# Designing an antibody Fv against a DUF2314 domain-containing protein

The target, a DUF2314 domain-containing protein from Candidatus Magasanikbacteria: MSIPSFQNDHFELNDGEAIHQESPTTFYMPPIEARKNLKAGDLVKLIFRMKEKSSDEISVERMWVIVDRKEGEEYVGKLDNDPVGDVYLKAGDEVRFEPRHVIQIDKK

The starting Fv, numbered sequentially along its heavy (H:) and light (L:) chains, with target residues left unprefixed: VH: EVQLVQSGAEVKKPGESLKISCKGSGYDFEDHYISWVRQMPGKGLEWMGFIYPFGSKANYAPSFQGQVTISADKSISTAYLQWSSLKASDTAMYYCARLNYGPRIKGLDSWGQGTLVTVSS VL: DIQMTQSPSSLSASVGDRVTITCRASQSISSYLAWYQQKPGKAPKLLIYAASSLQSGVPSRFSGSGSGTDFTLTISSLQPEDFATYYCQQNNGRPYTFGQGTKVEIK

Predicted starting complex, target first:
């Protein structure tokens, strides 16, 4: 429905564009045109910040998402792999994101 | 070239602690999972668990949960396997291996040379 | 946990033979299966991933097939350097369990 938030979803996505602006020589971003033109079946890497089930800790992981579709300026995809942390997210869960969240694209 | 270089063989007594290391090079260390695999003398391979160094979170096979600690120091591209109190049954070869999740999981595509741990009284 | 059972546990074969090793999962693992080769005193080496994809640098005489619960590693014409122990491993769900191994020996 909307971009994930801690309040609603127990996780959020880091803004990759903001991180790149802060650390341009150590944090790579794909070109904006590539990030805006993803299609179903494309694979993207996002940064997940996730509340742990049994502690106050935040698990931070870079994970792949398989794009299902674009809805307006947002994408909907499915998480490709299980998180390592003790969190609610699991492979197959739906994830909404924007081009600014995409830190890597797997191109065939 | 992707390389995983492990610390040298260890001879220990029961009850002693031990921390062995696995240093990765030739790839973005923090962006790849490191698994630990045990092979007891004359036996097969056992997956112990893994860590994602970026977030420093580990996951363990049930039989190893609470028995070992997996950790990483991404600033020196190194993963660790650690025992607080060794048992004779911990005698084995221990491998680290990079798990390539990629866009599609590709298994353990690069392995360290192994660290032989011998625990005897 | 997903249990992986290999057959046979060992076999003897001659150079040039076609060798088939099977691996059965206790539940569906889709195509998330890898095959490894291990020679004595050496670390394992990835041969096949995703059930049938050949790892870079691995000779084409190695092939993998299967999905769901039943998987096969085939060596089409056994070479002297192929005498080793072979392991399957499922990558579908943690813990990522290995099969018990299949030792391929010189006849």
């Amino acid at each position: 429905m909307s971009i994930p938030s801690f309040q609603n979803d127990h996780f959020e996505l880091n803004d990759g564009e903001a991180i790149h602006q802060e650390s341009p020589t150590t944090f790579y971003m794909p070109p904006i045109e590539a990030r805006k033109n993803l299609k179903a079946g494309d694979l993207v890497k996002l940064i997940f910040r996730m509340k742990e089930k049994s502690s106050d800790e935040i698990s931070v992981e870079r994970m792949w998402v398989i794009v299902d579709r674009k809805e307006g300026e947002e994408y909907v995809g499915k998480l490709d792999n299980d998180p390592v942390g003790d969190v609610y997210l699991k492979a197959g869960d739906e994830v909404r994101f924007e081009p600014r969240h995409v830190i890597q694209i797997d191109k065939k | 070239e992707v390389q995983l270089v492990q610390s040298g063989a260890e001879v220990k007594k029961p009850g002693e602690s031990l921390k062995i290391s696995c240093k990765g090079s030739g790839y973005d260390f923090e962006d790849h999972y490191i698994s630990w695999v045990r092979q007891m003398p004359g036996k097969g391979l056992e997956w112990m668990g893994f860590i994602y160094p970026f977030g420093s979170k580990a996951n363990y096979a049930p039989s190893f949960q609470g028995q070992v600690t997996i950790s990483a120091d991404k600033s020196i591209s190194t993963a660790y396997l650690q025992w607080s109190s060794l048992k004779a049954s911990d005698t084995a070869m221990y491998y680290c291996a990079r798990l390539n999740y990629g866009p599609r999981i590709k298994g353990l595509d690069s392995w360290g040379q192994g660290t032989l741990v011998t625990v005897s009284s | 946990d997903i249990q992986m059972t290999q057959s046979p546990s060992s076999l003897s074969a001659s150079v040039g033979d076609r060798v088939t090793i099977t691996c059965r999962a206790s539940q569906s693992i889709s195509s998330y299966l890898a095959w490894y080769q291990q020679k004595p005193g050496k670390a394992p080496k990835l041969l096949i991933y995703a059930a049938s994809s050949l790892q870079s640098g691995v000779p084409s005489r190695f092939s993998g097939s299967g999905s769901g619960t039943d998987f096969t590693l085939t060596i089409s014409s056994l070479q002297p350097e192929d005498f080793a122990t072979y392991y399957c491993q499922q990558n579908n769900g943690r813990p990522y369990t290995f099969g018990q191994g299949t030792k391929v020996e010189i006849k």

All structures and binding outcomes here are computed predictions, not measurements.

## The heavy-chain loops near Arg62 and Trp64

What does H:D28N/H:G55E/H:Y101F/H:G102L do to the starting design? H:Asp28 and H:Gly55 graze the target's Arg62 and Val60, H:Tyr101 rests on Asn81, and the H:Gly102 backbone hydrogen-bonds to Trp64. The variant is a far poorer predicted binder. It has no reliable pose, so the cause cannot be traced.

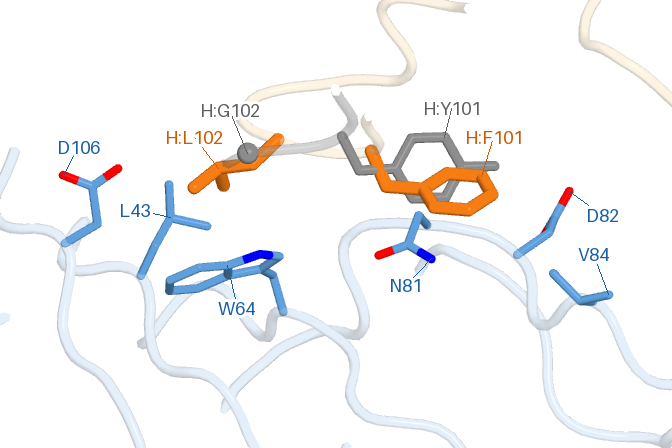
H:Y101F/H:G102L near the target's Trp64 and Asn81, with old side chains gray, new ones orange and target residues blue. The close-ups each come from a single predicted structure, whose polar contacts are dashed; the text follows the consensus of the predictions, so the two can differ.

How does H:D31E fare? H:Asp31, in CDR-H1, forms salt bridges with Lys45 and Arg62. The substitution is expected to reduce affinity sharply, and no dependable complex emerges. The charge is unchanged, so the extra methylene probably misplaces the carboxylate.

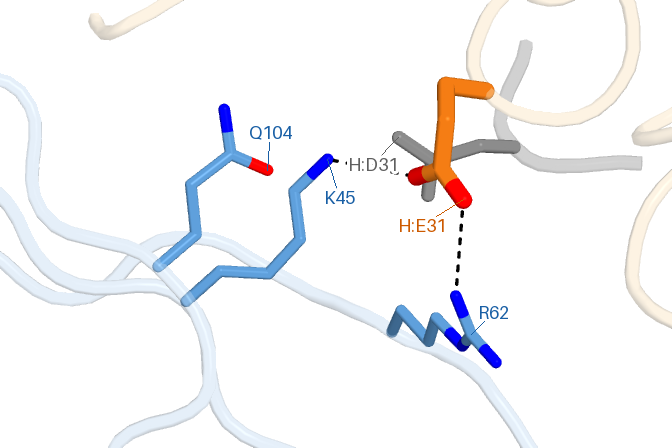
H:D31E with Lys45, Arg62 and Gln104.

What about H:F50M, in CDR-H2, where H:Phe50 packs against Val84? Predicted affinity is essentially unchanged, and the starting design remains the parent sequence. Methionine only brushes Val84, suggesting that close packing here contributes little.

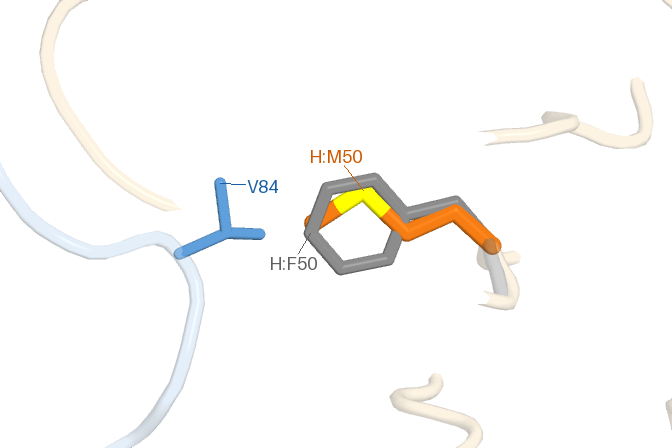
H:F50M beside Val84, with the old binder laid onto the new pose.

What happens with H:G102N, at the CDR-H3 glycine whose backbone bonds to Trp64? This is a far better predicted binder and becomes the parent sequence. H:Asn102 lies against Trp64 and hydrogen-bonds to Asp106. Its small amide probably suits a spot where an aromatic ring adjoins a carboxylate. Elsewhere, H:Glu30 gains a salt bridge with Arg62, while H:Phe54 loses some packing.

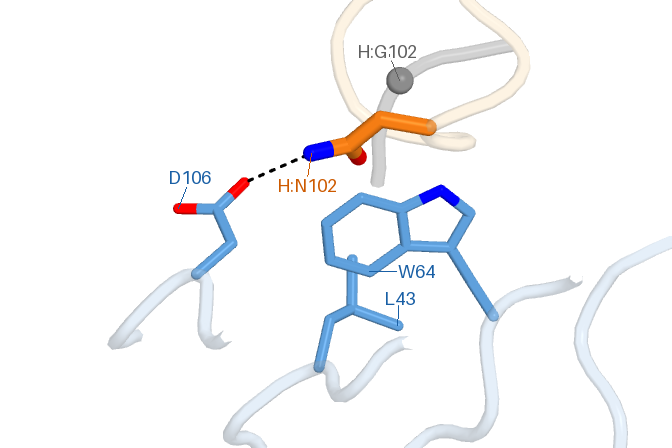
H:G102N with Leu43, Trp64 and Asp106.

How does the new parent sequence respond to H:D28T/H:Y33W/H:N102F/H:P103H? H:Asp28 skims Thr26 and Arg62, while H:Tyr33 bonds to Glu61 and the Arg62 backbone and touches Val84. H:Asn102 contacts Trp64 and Asp106, and H:Pro103 nestles against Leu43, Trp64 and Asp80. A steep fall in affinity is predicted, with no credible pose. The larger rings may crowd the interface, though no single substitution can be blamed.

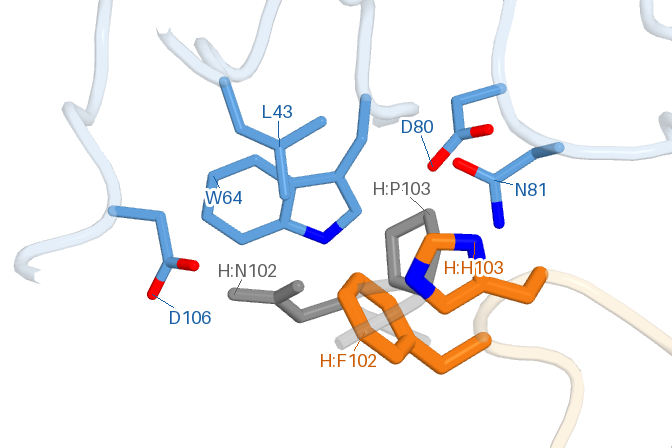
H:N102F/H:P103H near Leu43, Trp64 and Asp106.

## The surface from Val60 to Val84

What follows from H:Y33F/H:Y52F/H:N59H/L:R94N? H:Tyr33 and H:Tyr52 hydrogen-bond to the Glu61–Arg62 strand, H:Asn59 grazes Val84, and L:Arg94 bonds to the Pro83 backbone. The result is a much poorer predicted binder whose placement is uncertain. Phenylalanine lacks tyrosine's hydroxyl, so lost hydrogen bonds are a plausible cause.

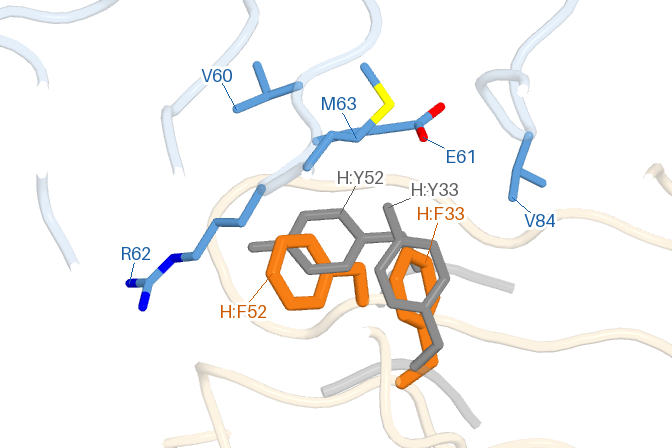
H:Y33F/H:Y52F near Glu61, Arg62 and Val84.

And H:G55S/H:A58I/H:Y101R/L:S31N? H:Gly55 and H:Ala58 lie at the fringes of Val60 and Val84, H:Tyr101 engages Asn81 and the Asp82 backbone, and L:Ser31 has no stable contact. The set is expected to enhance affinity, and all of it passes into the parent sequence. H:Arg101 forms a salt bridge with Glu61 and bonds to the Arg62 backbone, keeping its own backbone bond to Asn81. H:Ser55 and H:Ile58 stay peripheral, and L:Asn31 makes no lasting contact. H:Tyr52 and H:Phe54 gain contacts, while H:Glu30 and H:Asp31 lose their salt bridges with Arg62. This trial cannot apportion the credit.

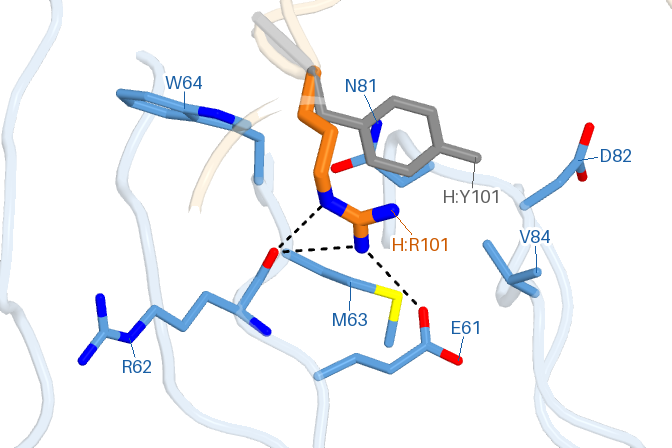
H:Y101R with Glu61, Arg62 and Asn81.

## CDR-H3 near Asp106, and CDR-H2

What is the effect of H:F50L/H:N102S/H:R104V/L:Y32R? H:Phe50 touches Val84, H:Asn102 meets Trp64 and Asp106, and L:Tyr32 brushes Asp80. H:Arg104 pairs with Asp106, packs against Leu43 and Lys108, and bonds to the backbones of Gly41, Asp106 and Lys107. Predicted affinity drops heavily. H:Leu50 still reaches Val84, but H:Ser102, H:Val104 and L:Arg32 make only glancing contacts. The likely cost is the lost network around Asp106, which these shorter CDR-H3 side chains cannot reproduce.

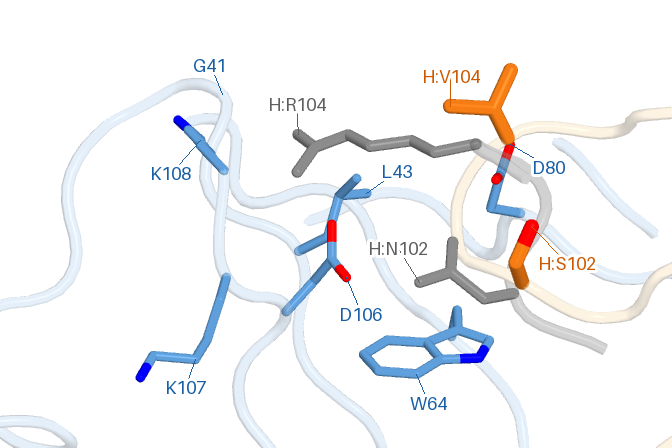
H:N102S/H:R104V near Trp64, Asp106 and Lys107.

How does H:D31T/H:S55R/H:K57N/H:R104Y compare? H:Asp31 pairs with Lys45, H:Ser55 skims Val60 and Glu61, H:Lys57 pairs with Glu52 and lies on Val84 and Gly85, and H:Arg104 holds the Asp106 region. The variant is a far poorer predicted binder and finds no convincing pose. Removing the charges that complement Lys45, Glu52 and Asp106 may explain this.

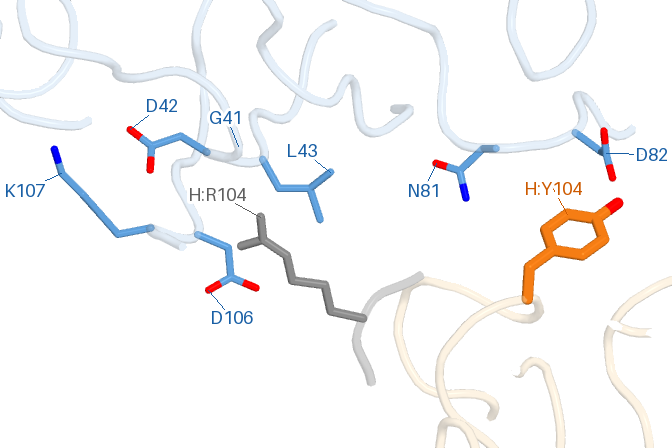
H:R104Y near Gly41, Asp106 and Lys107, with the variant laid onto the earlier design's pose.

What does H:F50L do alone, replacing the ring that touches Val84? Predicted affinity holds about level, and the parent sequence stays. Leucine packs against Val84 too, although H:Arg101 loses its salt bridge with Glu61. Like methionine, it seems an adequate hydrophobic substitute, so the earlier loss with H:F50L probably arose from the accompanying substitutions.

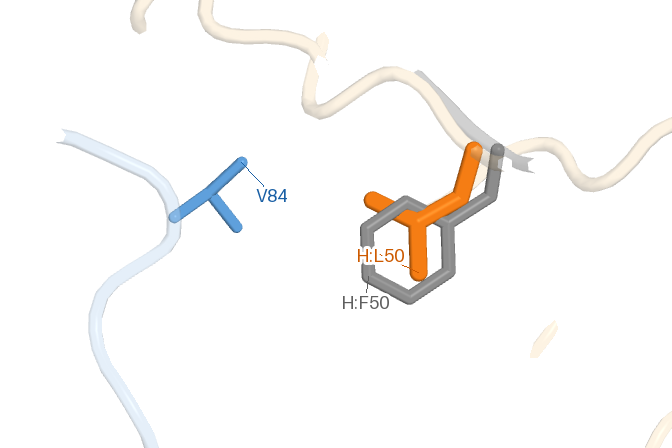
H:F50L beside Val84.

What about the reversion H:R101Y, at the arginine that contacts Glu61, Arg62 and Asn81? The predicted binding is much the same, so H:Arg101 stays. Tyrosine retains the bonds to the Arg62 backbone and Asn81 and packs against Trp64 and Asn81, while H:Asp31 regains Arg62. These contacts may offset the missing salt bridge. The earlier gain therefore cannot be credited to arginine alone.

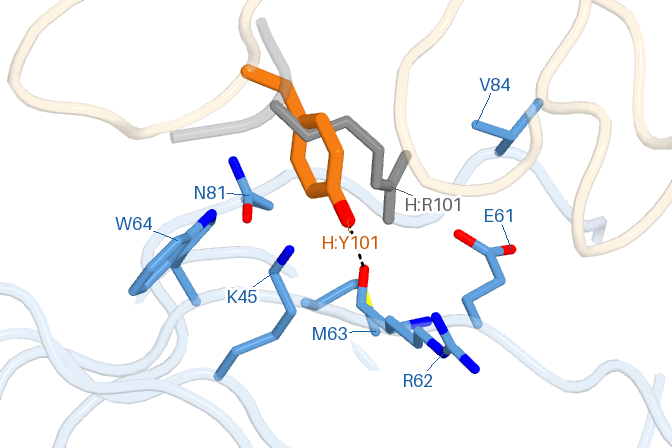
H:R101Y with Glu61, Arg62, Trp64 and Asn81.

## The heavy chain along Val60–Arg62

What comes of H:D31S/H:F50L/H:F54R/H:P103A? H:Asp31 pairs with Lys45, H:Phe50 touches Val84, H:Phe54 covers Val60 through Arg62, and H:Pro103 sits against Leu43, Trp64 and Asp80. The combination is expected to reduce affinity greatly. The Fv docks differently: H:Arg54 meets Leu43 and pairs with Asp80, H:Ala103 bonds to Asp82 through its backbone, and H:Ser31 and H:Leu50 have no steady partners. The new salt bridge apparently cannot replace the original contacts.

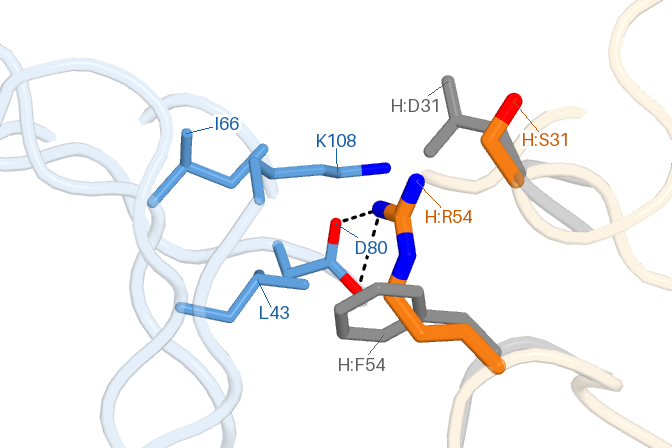
H:D31S/H:F54R with Leu43 and Asp80, the old binder laid onto the new pose.

Where does H:Y33L/H:F50Y/H:K57P/H:R101T lead? H:Tyr33, H:Phe50 and H:Lys57 all touch Val84, H:Lys57 also pairs with Glu52, and H:Arg101 pairs with Glu61. This is a poorer predicted binder. H:Leu33, H:Tyr50 and H:Pro57 preserve packing on Val84, but both salt bridges vanish, and H:Thr101 keeps only the backbone bond to Asn81. Since tyrosine serves at H:101 without a charge, threonine's short reach and the lost Glu52 pairing are likelier causes.

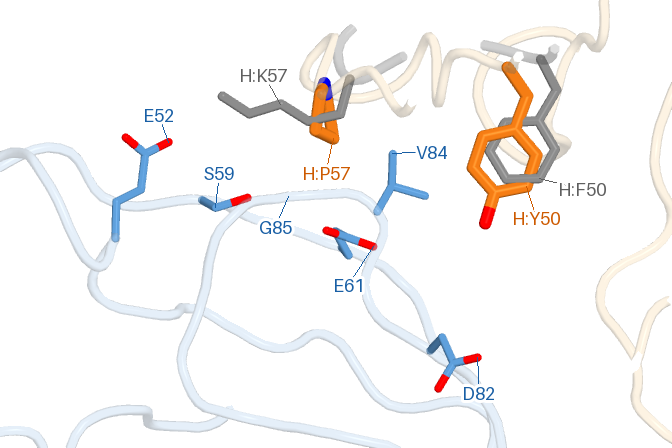
H:F50Y/H:K57P near Glu52, Glu61 and Val84.

How does H:D28W/H:Y52V/H:S55T/H:I58R turn out? H:Asp28 now pairs with Arg62, and H:Tyr52 packs against Glu61 and Val84 and bonds to the Arg62 backbone. H:Ser55 and H:Ile58 remain peripheral. These substitutions are expected to reduce affinity. H:Trp28 rests on the target's Phe27 and Tyr28, H:Val52 keeps only Val84, H:Thr55 packs against Val60, and H:Arg58 just reaches Val84. The added packing seems not to repay the polar contacts that H:28 and H:52 lose with Arg62.

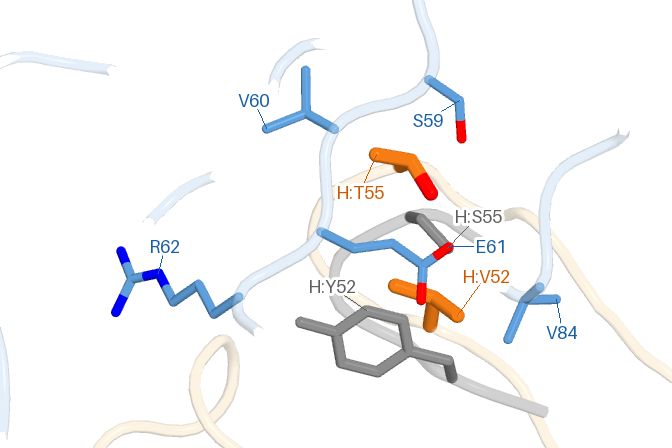
H:Y52V/H:S55T near Val60, Arg62 and Val84.

What does H:S55E/H:I58A/H:R101W/H:N102M bring? H:Ser55 and H:Ile58 touch the target lightly, H:Arg101 engages Glu61, Arg62 and Asn81, and H:Asn102 engages Trp64 and Asp106. The variant is a much poorer predicted binder, without a trustworthy pose. Methionine cannot reproduce the amide's bond to Asp106, and H:Glu55 might repel Glu61, but neither effect is isolated.

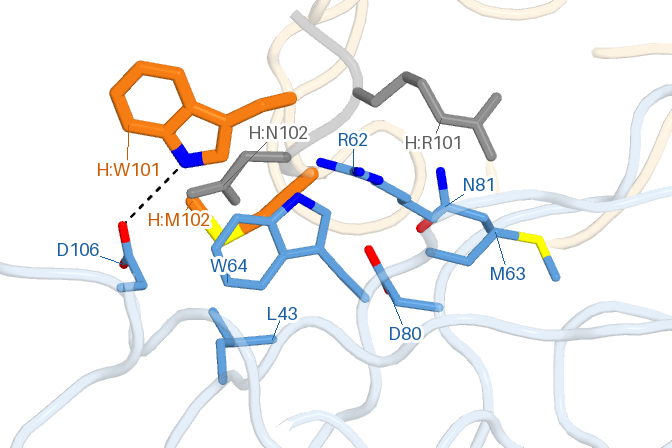
H:R101W/H:N102M near Arg62, Trp64 and Asp106.

## What this target wants

The best design carries H:G55S/H:A58I/H:Y101R/H:G102N/L:S31N and is a far better predicted binder than the start, with a confidently modeled interface: VH: EVQLVQSGAEVKKPGESLKISCKGSGYDFEDHYISWVRQMPGKGLEWMGFIYPFSSKINYAPSFQGQVTISADKSISTAYLQWSSLKASDTAMYYCARLNRNPRIKGLDSWGQGTLVTVSS VL: DIQMTQSPSSLSASVGDRVTITCRASQSISNYLAWYQQKPGKAPKLLIYAASSLQSGVPSRFSGSGSGTDFTLTISSLQPEDFATYYCQQNNGRPYTFGQGTKVEIK

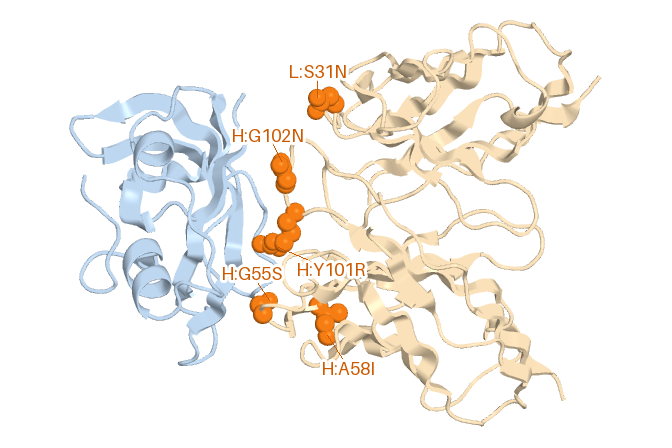
The whole final complex, with the target pale blue, the binder pale orange and side chains that differ from the start as orange spheres.

The predictions favor a CDR-H3 fitted to Leu43, Trp64 and Asp106. The clearest preference is asparagine at H:102, the only substitution that raises predicted affinity when tried alone. Beside it, H:Pro103 supplies compact packing, and H:Arg104 reaches Asp106 and the nearby backbone. H:101 accepts arginine or tyrosine, both long enough to bond to the Arg62 backbone.

Elsewhere, the favored design sets H:Asp31 against Lys45, H:Asp28 against Arg62 and H:Lys57 against Glu52. Aromatic H:Tyr52 and H:Phe54 line the Val60–Arg62 strand, while H:Tyr33 and H:Phe50 cover Val84, with leucine or methionine also tolerated at H:50. The light chain contributes mainly through the bond from L:Arg94 to Pro83.

The predictions argue against lengthening H:Asp31 to glutamate. They also disfavor hydrophobic residues at H:102, replacing H:Arg104 or H:Pro103, and giving up the tyrosines at H:33 and H:52, although those warnings rest on combined substitutions and are less certain.